The target was an SMI1/KNR4 family protein from Acinetobacter.

Target sequence: MSKFVDACIQLKVLLNASQGKPIEFPSGVVYEFHLIKLYTLQEITSFELKFNLILPDSFKYFLSEVGASQLYVDNFGLGFDFIPLDEIYNFSSDVFLEMENPFPQLFLFASNTGRGDVIGFDLREAISDKMSIFSHEDDPETWLDDTEHWSTFENWLIQLVSSEAEIDLIYPISNGGI

Starting minibinder sequence: MSEHLKRRLIRLAGHLRELLRRRGIREAYFVRELPNRTVIFRAILFERDGYEYVDLYVMILNEDGELVQSDELVARVR

Modelled complex:
């Protein structure tokens, strides 16, 4: 069983145990987990066809096994929002407003509401789950300028789960990535 | 308030300070809607002793729209 599959299993357990109620972890930190939407392969494929894109295999596994969810949500609602597929285009439109929307080449799929950061894939190269976290302090037109050193979704999700969403640990690889 | 939550709030406040500064405004808020509550953050940029600060206030409404936490200062950052 891969560490990525194990992380997804752990998230499924947390979602089922929490169902919007706080869970105290051994460290003393308290989080809620909210499932929004589980996806079938057919729903994912329909979305890919609608936008003429191919999602990373690891992300499709996440959507079907964990679902679009709000993860590691604290008392003040700060945490990680994974955006439902039917809202992804509008989410990207809201981020870019008057600017040219780079969707689907830059595929924004989540946000860290505790920092106002958004999270996305570089989909210009098929068969890649390279992703990064973007700050509104940066110029969005530069977000895709150097993606070679970006982390993978698998590795990022493993770190998110193993660190219990410790912000300093899930951002520590900063040379062009998370 | 836990140290973990305090760190998250301090980071949010720092982000909002930069946002307010770049936009040339002194107050803004954003709303976080969850299935079981609505959380309203309000950030206020001010100057004291030659430094710019931001105060971060929070208000929480339950799913019926009733106030369950009044406007409370939760972070101040420089």
């Amino acid at each position: 069983m891969s560490k990525f599959v194990d992380a997804c299993i752990q998230l499924k357990v947390l979602l089922n145990a929490s169902q919007g109620k706080p869970i105290e972890f051994p460290s003393g930190v308290v989080y809620e987990f909210h499932l929004i939407k589980l996806y079938t392969l057919q729903e994912i494929t329909s979305f890919e066809l609608k936008f003429n894109l191919i999602l990373p295999d690891s992300f499709k596994y996440f959507l079907s096994e964990v679902g679009a969810s709000q993860l590691y949500v604290d008392n003040f609602g700060l945490g990680f929002d994974f955006i439902p597929l039917d809202e992804i285009y509008n989410f990207s439109s809201d981020v870019f407003l008057e600017m040219e929307n780079p969707f689907p080449q830059l595929f924004l799929f989540a946000s860290n509401t505790g920092r106002g950061d958004v999270i996305g894939f570089d989909l210009r190269e098929a068969i890649s789950d390279k992703m990064s976290i973007f700050s509104h302090e940066d110029d969005p037109e530069t977000w895709l300028d150097d993606t070679e050193h970006w982390s993978t979704f698998e590795n990022w999700l493993i770190q998110l789960v193993s660190s219990e969403a410790e912000i300093d640990l899930i951002y520590p690889i900063s040379n062009g990535g998370i | 308030m836990s140290e973990h939550l305090k760190r998250r709030l301090i980071r949010l406040a720092g982000h909002l300070r930069e946002l307010l500064r770049r936009r040339g405004i002194r107050e803004a808020y954003f709303v976080r809607e969850l299935p079981n509550r609505t959380v309203i953050f309000r950030a206020i940029l001010f100057e004291r002793d030659g430094y710019e600060y931001v105060d971060l206030y929070v208000m929480i409404l339950n799913e019926d729209g009733e106030l369950v936490q009044s406007d409370e200062l939760v972070a101040r950052v420089r």

All structures and effects on binding described here were computed by a structure prediction model, so they are plausible estimates rather than measurements.

## Step 1: I60L

The change I60L, in the binder's third strand, was predicted to be damaging. I60 had rested against F76 in a target loop, whereas leucine made no consistent contact with the target. The backbone hydrogen bond between binder L12 and target G114 also disappeared. Leucine is as hydrophobic as isoleucine but branches farther from the backbone, so shape probably mattered here. The starting design remained the incumbent, the best design so far.

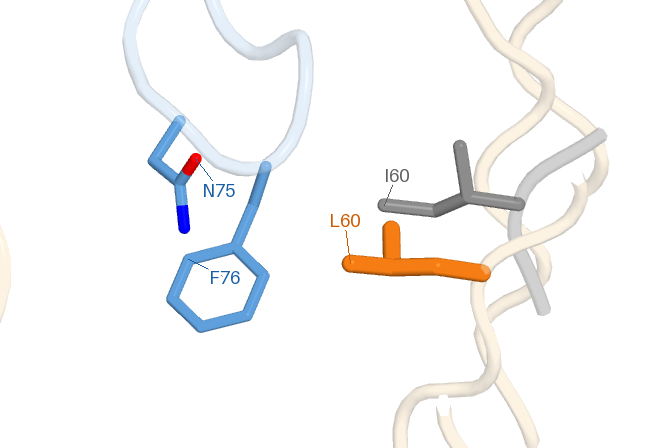
The I60L change near target N75 and F76, with the old side chain in gray, the new one in orange and target residues in blue. Here and below, any dashes link polar atoms that lie close in one sampled model; the discussion ignores those that don't recur across predictions.

## Step 2: N36E

Predicted binding was weaker with N36E, in a binder loop. Asparagine had hydrogen-bonded to the backbone of target G20, which glutamate only grazed. An amide can donate a hydrogen bond and a carboxylate cannot, which may explain the loss. Farther away, binder L12 and H15 lost their hydrogen bonds to the backbone of target G114 and R115. N36 was retained.

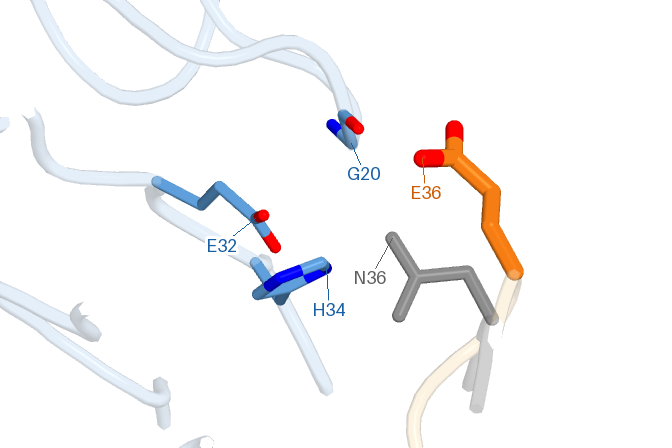
N36E beside target G20, E32 and H34.

## Step 3: R37K

Substituting lysine in the binder's second strand, R37K, was predicted to be damaging. Arginine had formed a salt bridge with target E32 and hydrogen bonds to the backbone of target D74 and N75. Lysine kept only the bond to N75. Positive charge alone was apparently insufficient, perhaps because arginine's broad guanidinium group can engage several partners at once. The incumbent stood.

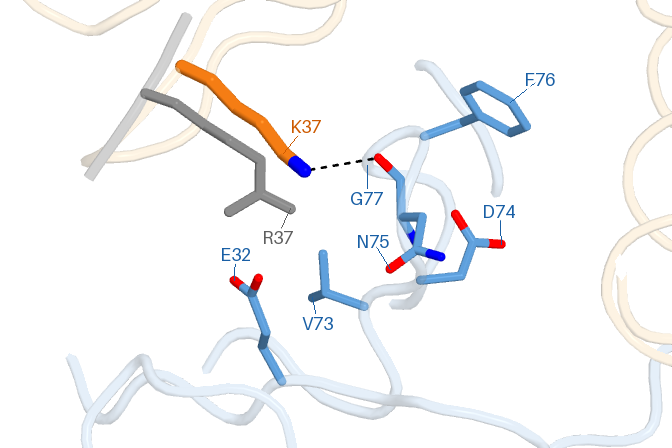
R37K with target E32 and the segment from V73 to G77.

## Step 4: L12F

L12F, in the binder's first helix, was predicted to be advantageous. Like leucine, phenylalanine lay against target L78 and G114, and the backbone hydrogen bond to G114 persisted. Nearby, binder R8 traded side-chain packing with target L78 for packing with D74. Since the partners of position 12 were unchanged, they did not explain the gain, although a flat ring may cover the surface beside a glycine more fully. This design became the incumbent.

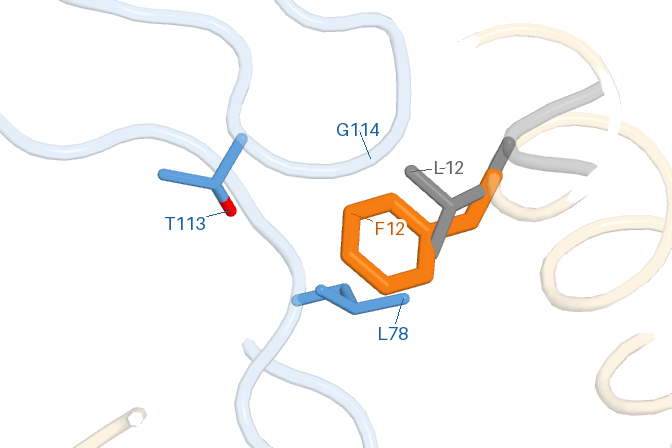
L12F next to target L78, T113 and G114.

## Step 5: R37E

The charge reversal R37E made predicted binding much weaker. Glutamate lost the salt bridge to target E32 and the hydrogen bonds to the D74 and N75 backbone, leaving only a glancing contact with N75. Elsewhere, binder I60 came away from target F76. An acid was probably ill suited to a site offering another acid and backbone carbonyls. The change was discarded.

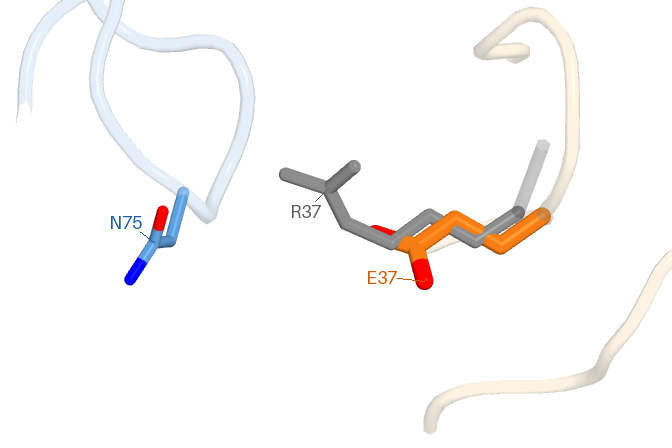
R37E near target N75, with the old binder superimposed on the new pose.

## Step 6: R37N

R37N was predicted to be severely damaging. Asparagine replaced none of arginine's interactions with target E32, D74 and N75, and the binder shifted on the target. Because a neutral residue also fared badly, repulsion was unlikely to be the whole explanation for R37E. The variants together suggested a need for reach and positive charge, which lysine met only in part. R37 stayed.

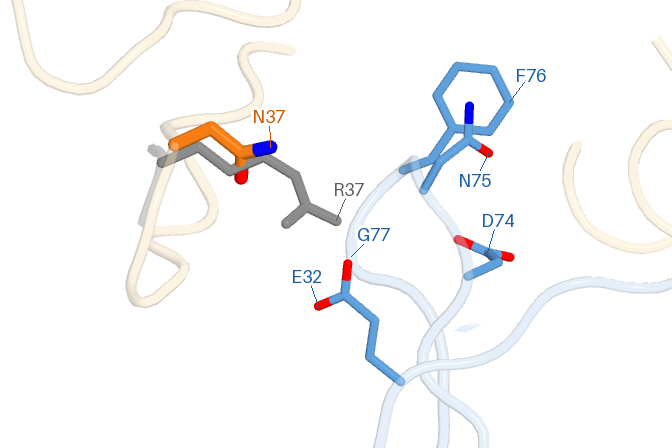
R37N with target E32, D74, N75, F76 and G77.

## Step 7: K6R

In the first helix, K6R was predicted to be tolerated, with no appreciable difference from the incumbent. Neither lysine nor arginine made lasting contact with the target. Exchanging one basic residue for another away from the interface presumably altered little, and K6 was kept.

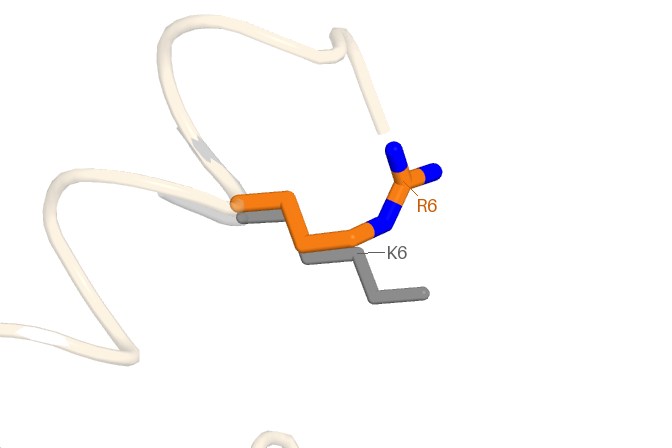
K6R, with no target residue close enough to be drawn.

## Step 8: R32L

Predicted binding weakened with R32L, in the binder's first strand. Arginine had hydrogen-bonded to the backbone of target G77, formed a salt bridge with D81 and leaned against T113. Leucine touched G77, T113 and G114 but could make neither polar interaction. Binder F12 also lost its backbone hydrogen bond to target G114. Nonpolar contact seemed a poor substitute for the charged group, and the incumbent was unchanged.

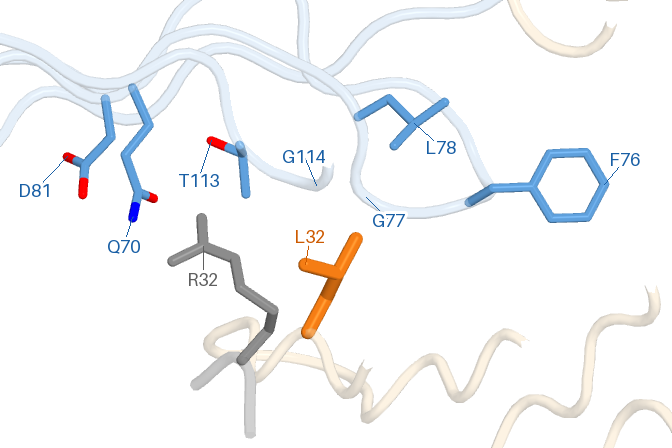
R32L among target residues including G77, D81, T113 and G114.

## Step 9: L5I

The first-helix change L5I left predicted binding about the same. Isoleucine preserved leucine's contacts with target D74 and F76 and added one with V29, while neighboring binder H4 lost its own contact with V29. The contacts appeared to be redistributed without net benefit. Unlike position 60, this site accepted either isomer, and L5 remained in the incumbent.

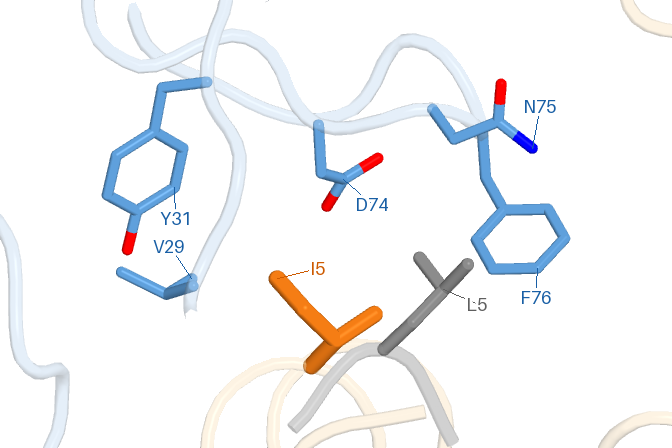
L5I near target V29, Y31, D74, N75 and F76.

## Step 10: R32Y

With R32Y, predicted binding was far weaker. Tyrosine merely brushed target F76, G77 and T113, giving up both the D81 salt bridge and the G77 hydrogen bond. The backbone bond between binder F12 and target G114 was lost as well. The rigid ring apparently could not settle against the target even as well as leucine had. The change was not adopted.

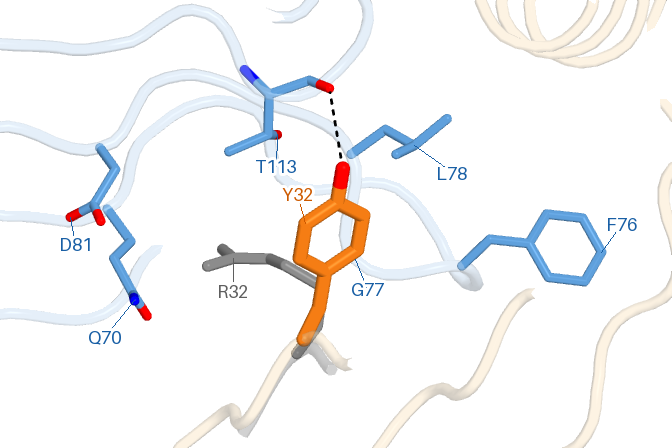
R32Y among target residues including F76, G77, D81 and T113.

## Step 11: F12Y

F12Y was predicted to be tolerated, performing about as well as the incumbent. Tyrosine maintained the packing against target L78 and G114, although the backbone hydrogen bond to G114 was absent. This suggested that the aromatic ring was the useful feature and that the bond was not essential. With no evident gain from the hydroxyl, F12 was retained.

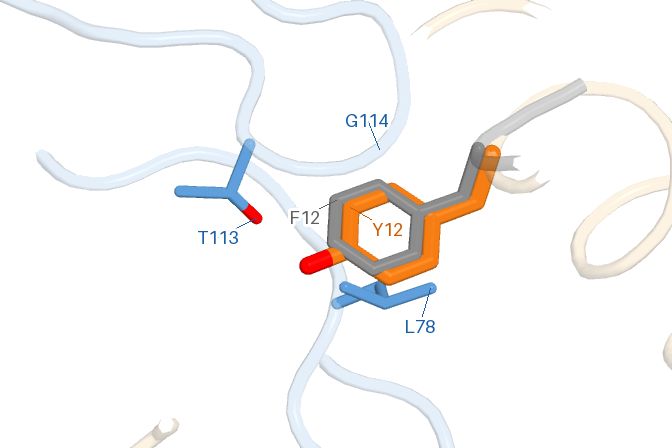
F12Y beside target L78, T113 and G114.

## Step 12: R32I

The change R32I was predicted to be damaging. Isoleucine nestled against target G77, L78 and G114, but arginine's salt bridge to D81 and hydrogen bond to G77 were gone. As with leucine, binder F12 and R22 lost their hydrogen bonds to the backbone of target G114 and H136. The β-branching that generally suits a strand evidently did not compensate, so R32 stayed.

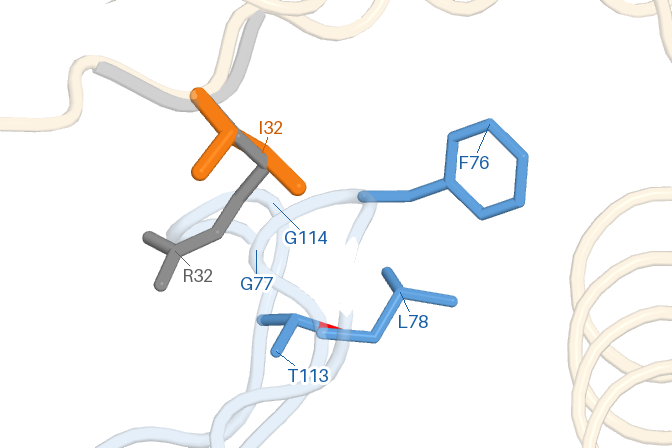
R32I near target F76, G77, L78, T113 and G114, with the old binder superimposed on the new pose.

## Step 13: R32N

R32N gave weaker predicted binding. Asparagine hydrogen-bonded to the backbone of target F76, G77 and G114, but had no interaction with D81. The binder moved, and its R8 lost a hydrogen bond to the backbone of target Y72. Every replacement tried at position 32 had removed the D81 salt bridge, making that the likeliest shared reason for the losses. The incumbent was kept.

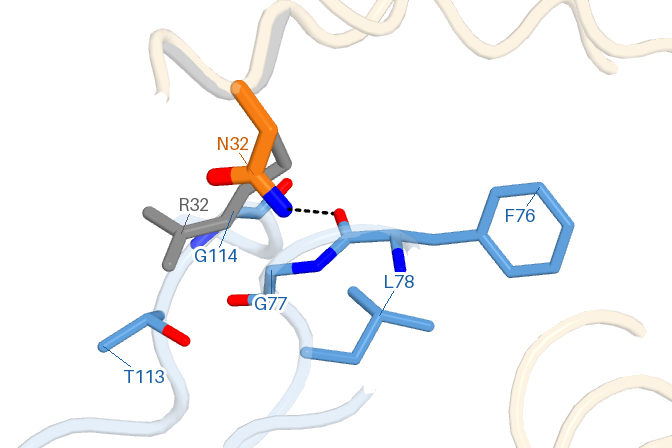
R32N near target F76, G77, L78, T113 and G114, with the old binder overlaid on the new pose.

## Step 14: H15D

H15D, in the first helix, was predicted to be damaging. Histidine had hydrogen-bonded to the backbone of target R115 and lain against R115 and G116. Aspartate formed a salt bridge with R115 and a backbone hydrogen bond with target H136, but lost the G116 contact and sat near the like charge of target E137. Repulsion and the missing ring may have outweighed the new salt bridge. The change was dropped.

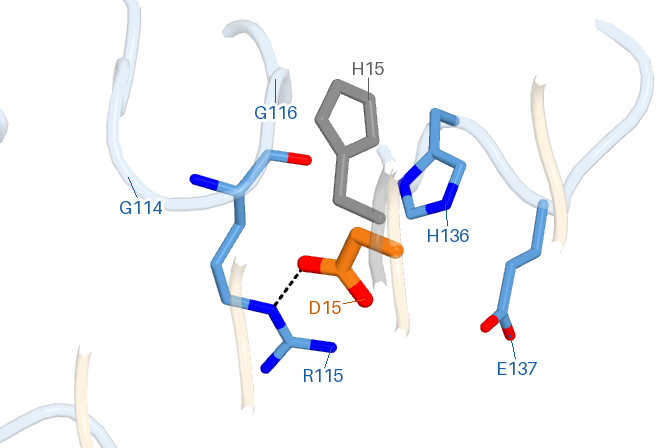
H15D with target G114, R115, G116, H136 and E137.

## Step 15: H15F

Predicted binding was stronger with H15F. Phenylalanine gave up histidine's hydrogen bond to the target R115 backbone, but covered R115 and G116 and extended to H136. Binder R11 also came to rest against target R115. Aromatic rings pack well against arginine and histidine, and together with H15D this suggested that the site valued surface coverage over polar bonding. The new incumbent carried both L12F and H15F.

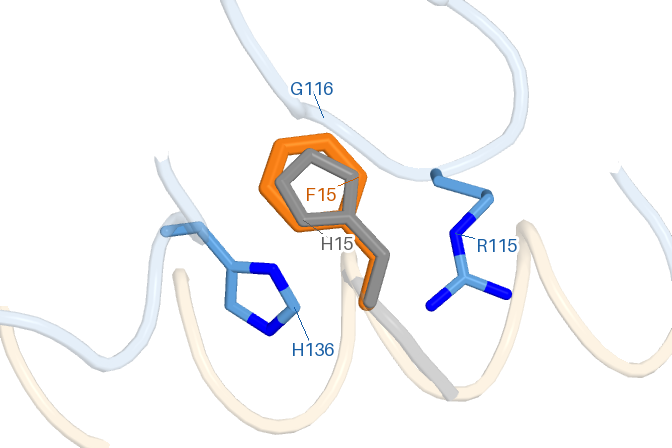
H15F against target R115, G116 and H136.

## Step 16: E18D

Shortening an acid in the first helix, E18D, had little effect on predicted binding. Glutamate had made only marginal contact with target H136. Aspartate hydrogen-bonded to that residue but also lay close to the negative charge of target E137. The two effects may have canceled, or this peripheral position may simply have mattered little. E18 was retained.

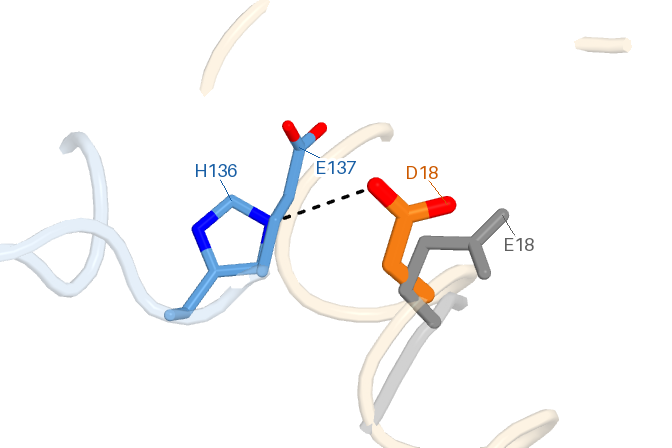
E18D near target H136 and E137.

## Step 17: V58A

V58A, in the third strand, was predicted to be advantageous. Alanine still contacted target F76, as valine had, and binder Q69 and V74 now reached that ring too. The smaller side chain plausibly let F76 sit more snugly among the surrounding binder residues. This design became the incumbent.

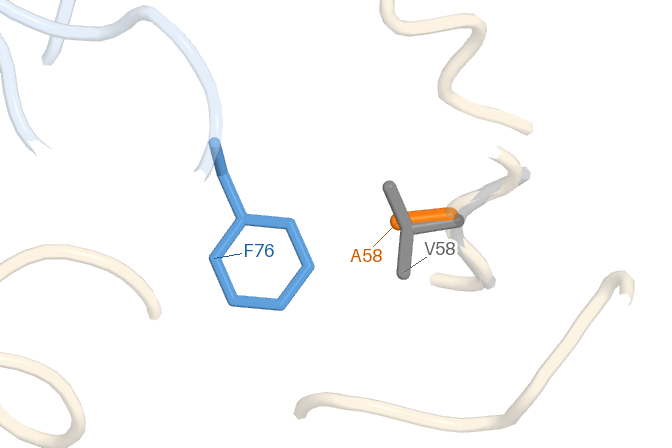
V58A beside target F76.

## The resulting design

The best design overall combined L12F, H15F and V58A. Its predicted binding was much stronger than that of the starting design, and its interface was modeled with confidence.

Final sequence: MSEHLKRRLIRFAGFLRELLRRRGIREAYFVRELPNRTVIFRAILFERDGYEYVDLYAMILNEDGELVQSDELVARVR

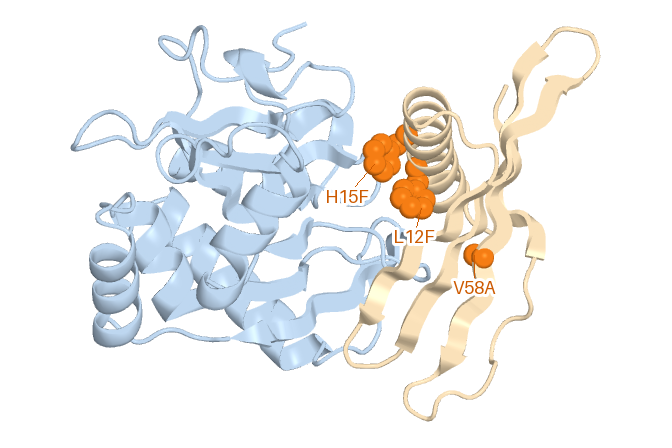
The final complex, with the target in pale blue, the binder in pale orange and side chains that differ from the start as orange spheres.

## What the target wanted from a binder

The predictions favored a close-fitting, largely hydrophobic pocket for target F76, lined by binder L5, L9, V39, F41, A58 and I60 and joined by M1, Q69 and V74. Shape counted for more than bulk: alanine was preferred to valine at 58 and isoleucine to leucine at 60, while position 5 accepted either leucine or isoleucine.

On the first helix, they favored aromatic rings: phenylalanine or tyrosine at 12, against target L78 and G114, and phenylalanine at 15, against target R115, G116 and H136. On the strands, they favored arginine at 32 and 37, each pairing with a target acid (D81 and E32, respectively) while bonding to the backbone of the loop around target F76. Binder R8 and R11 formed further salt bridges with target D74 and D168, though neither was varied.

The changes to avoid, according to the predictions, were replacements of R32 or R37, above all tyrosine at 32 and glutamate or asparagine at 37, along with aspartate at 15 and glutamate in place of N36. Conservative changes at binder positions 6 and 18 made little predicted difference.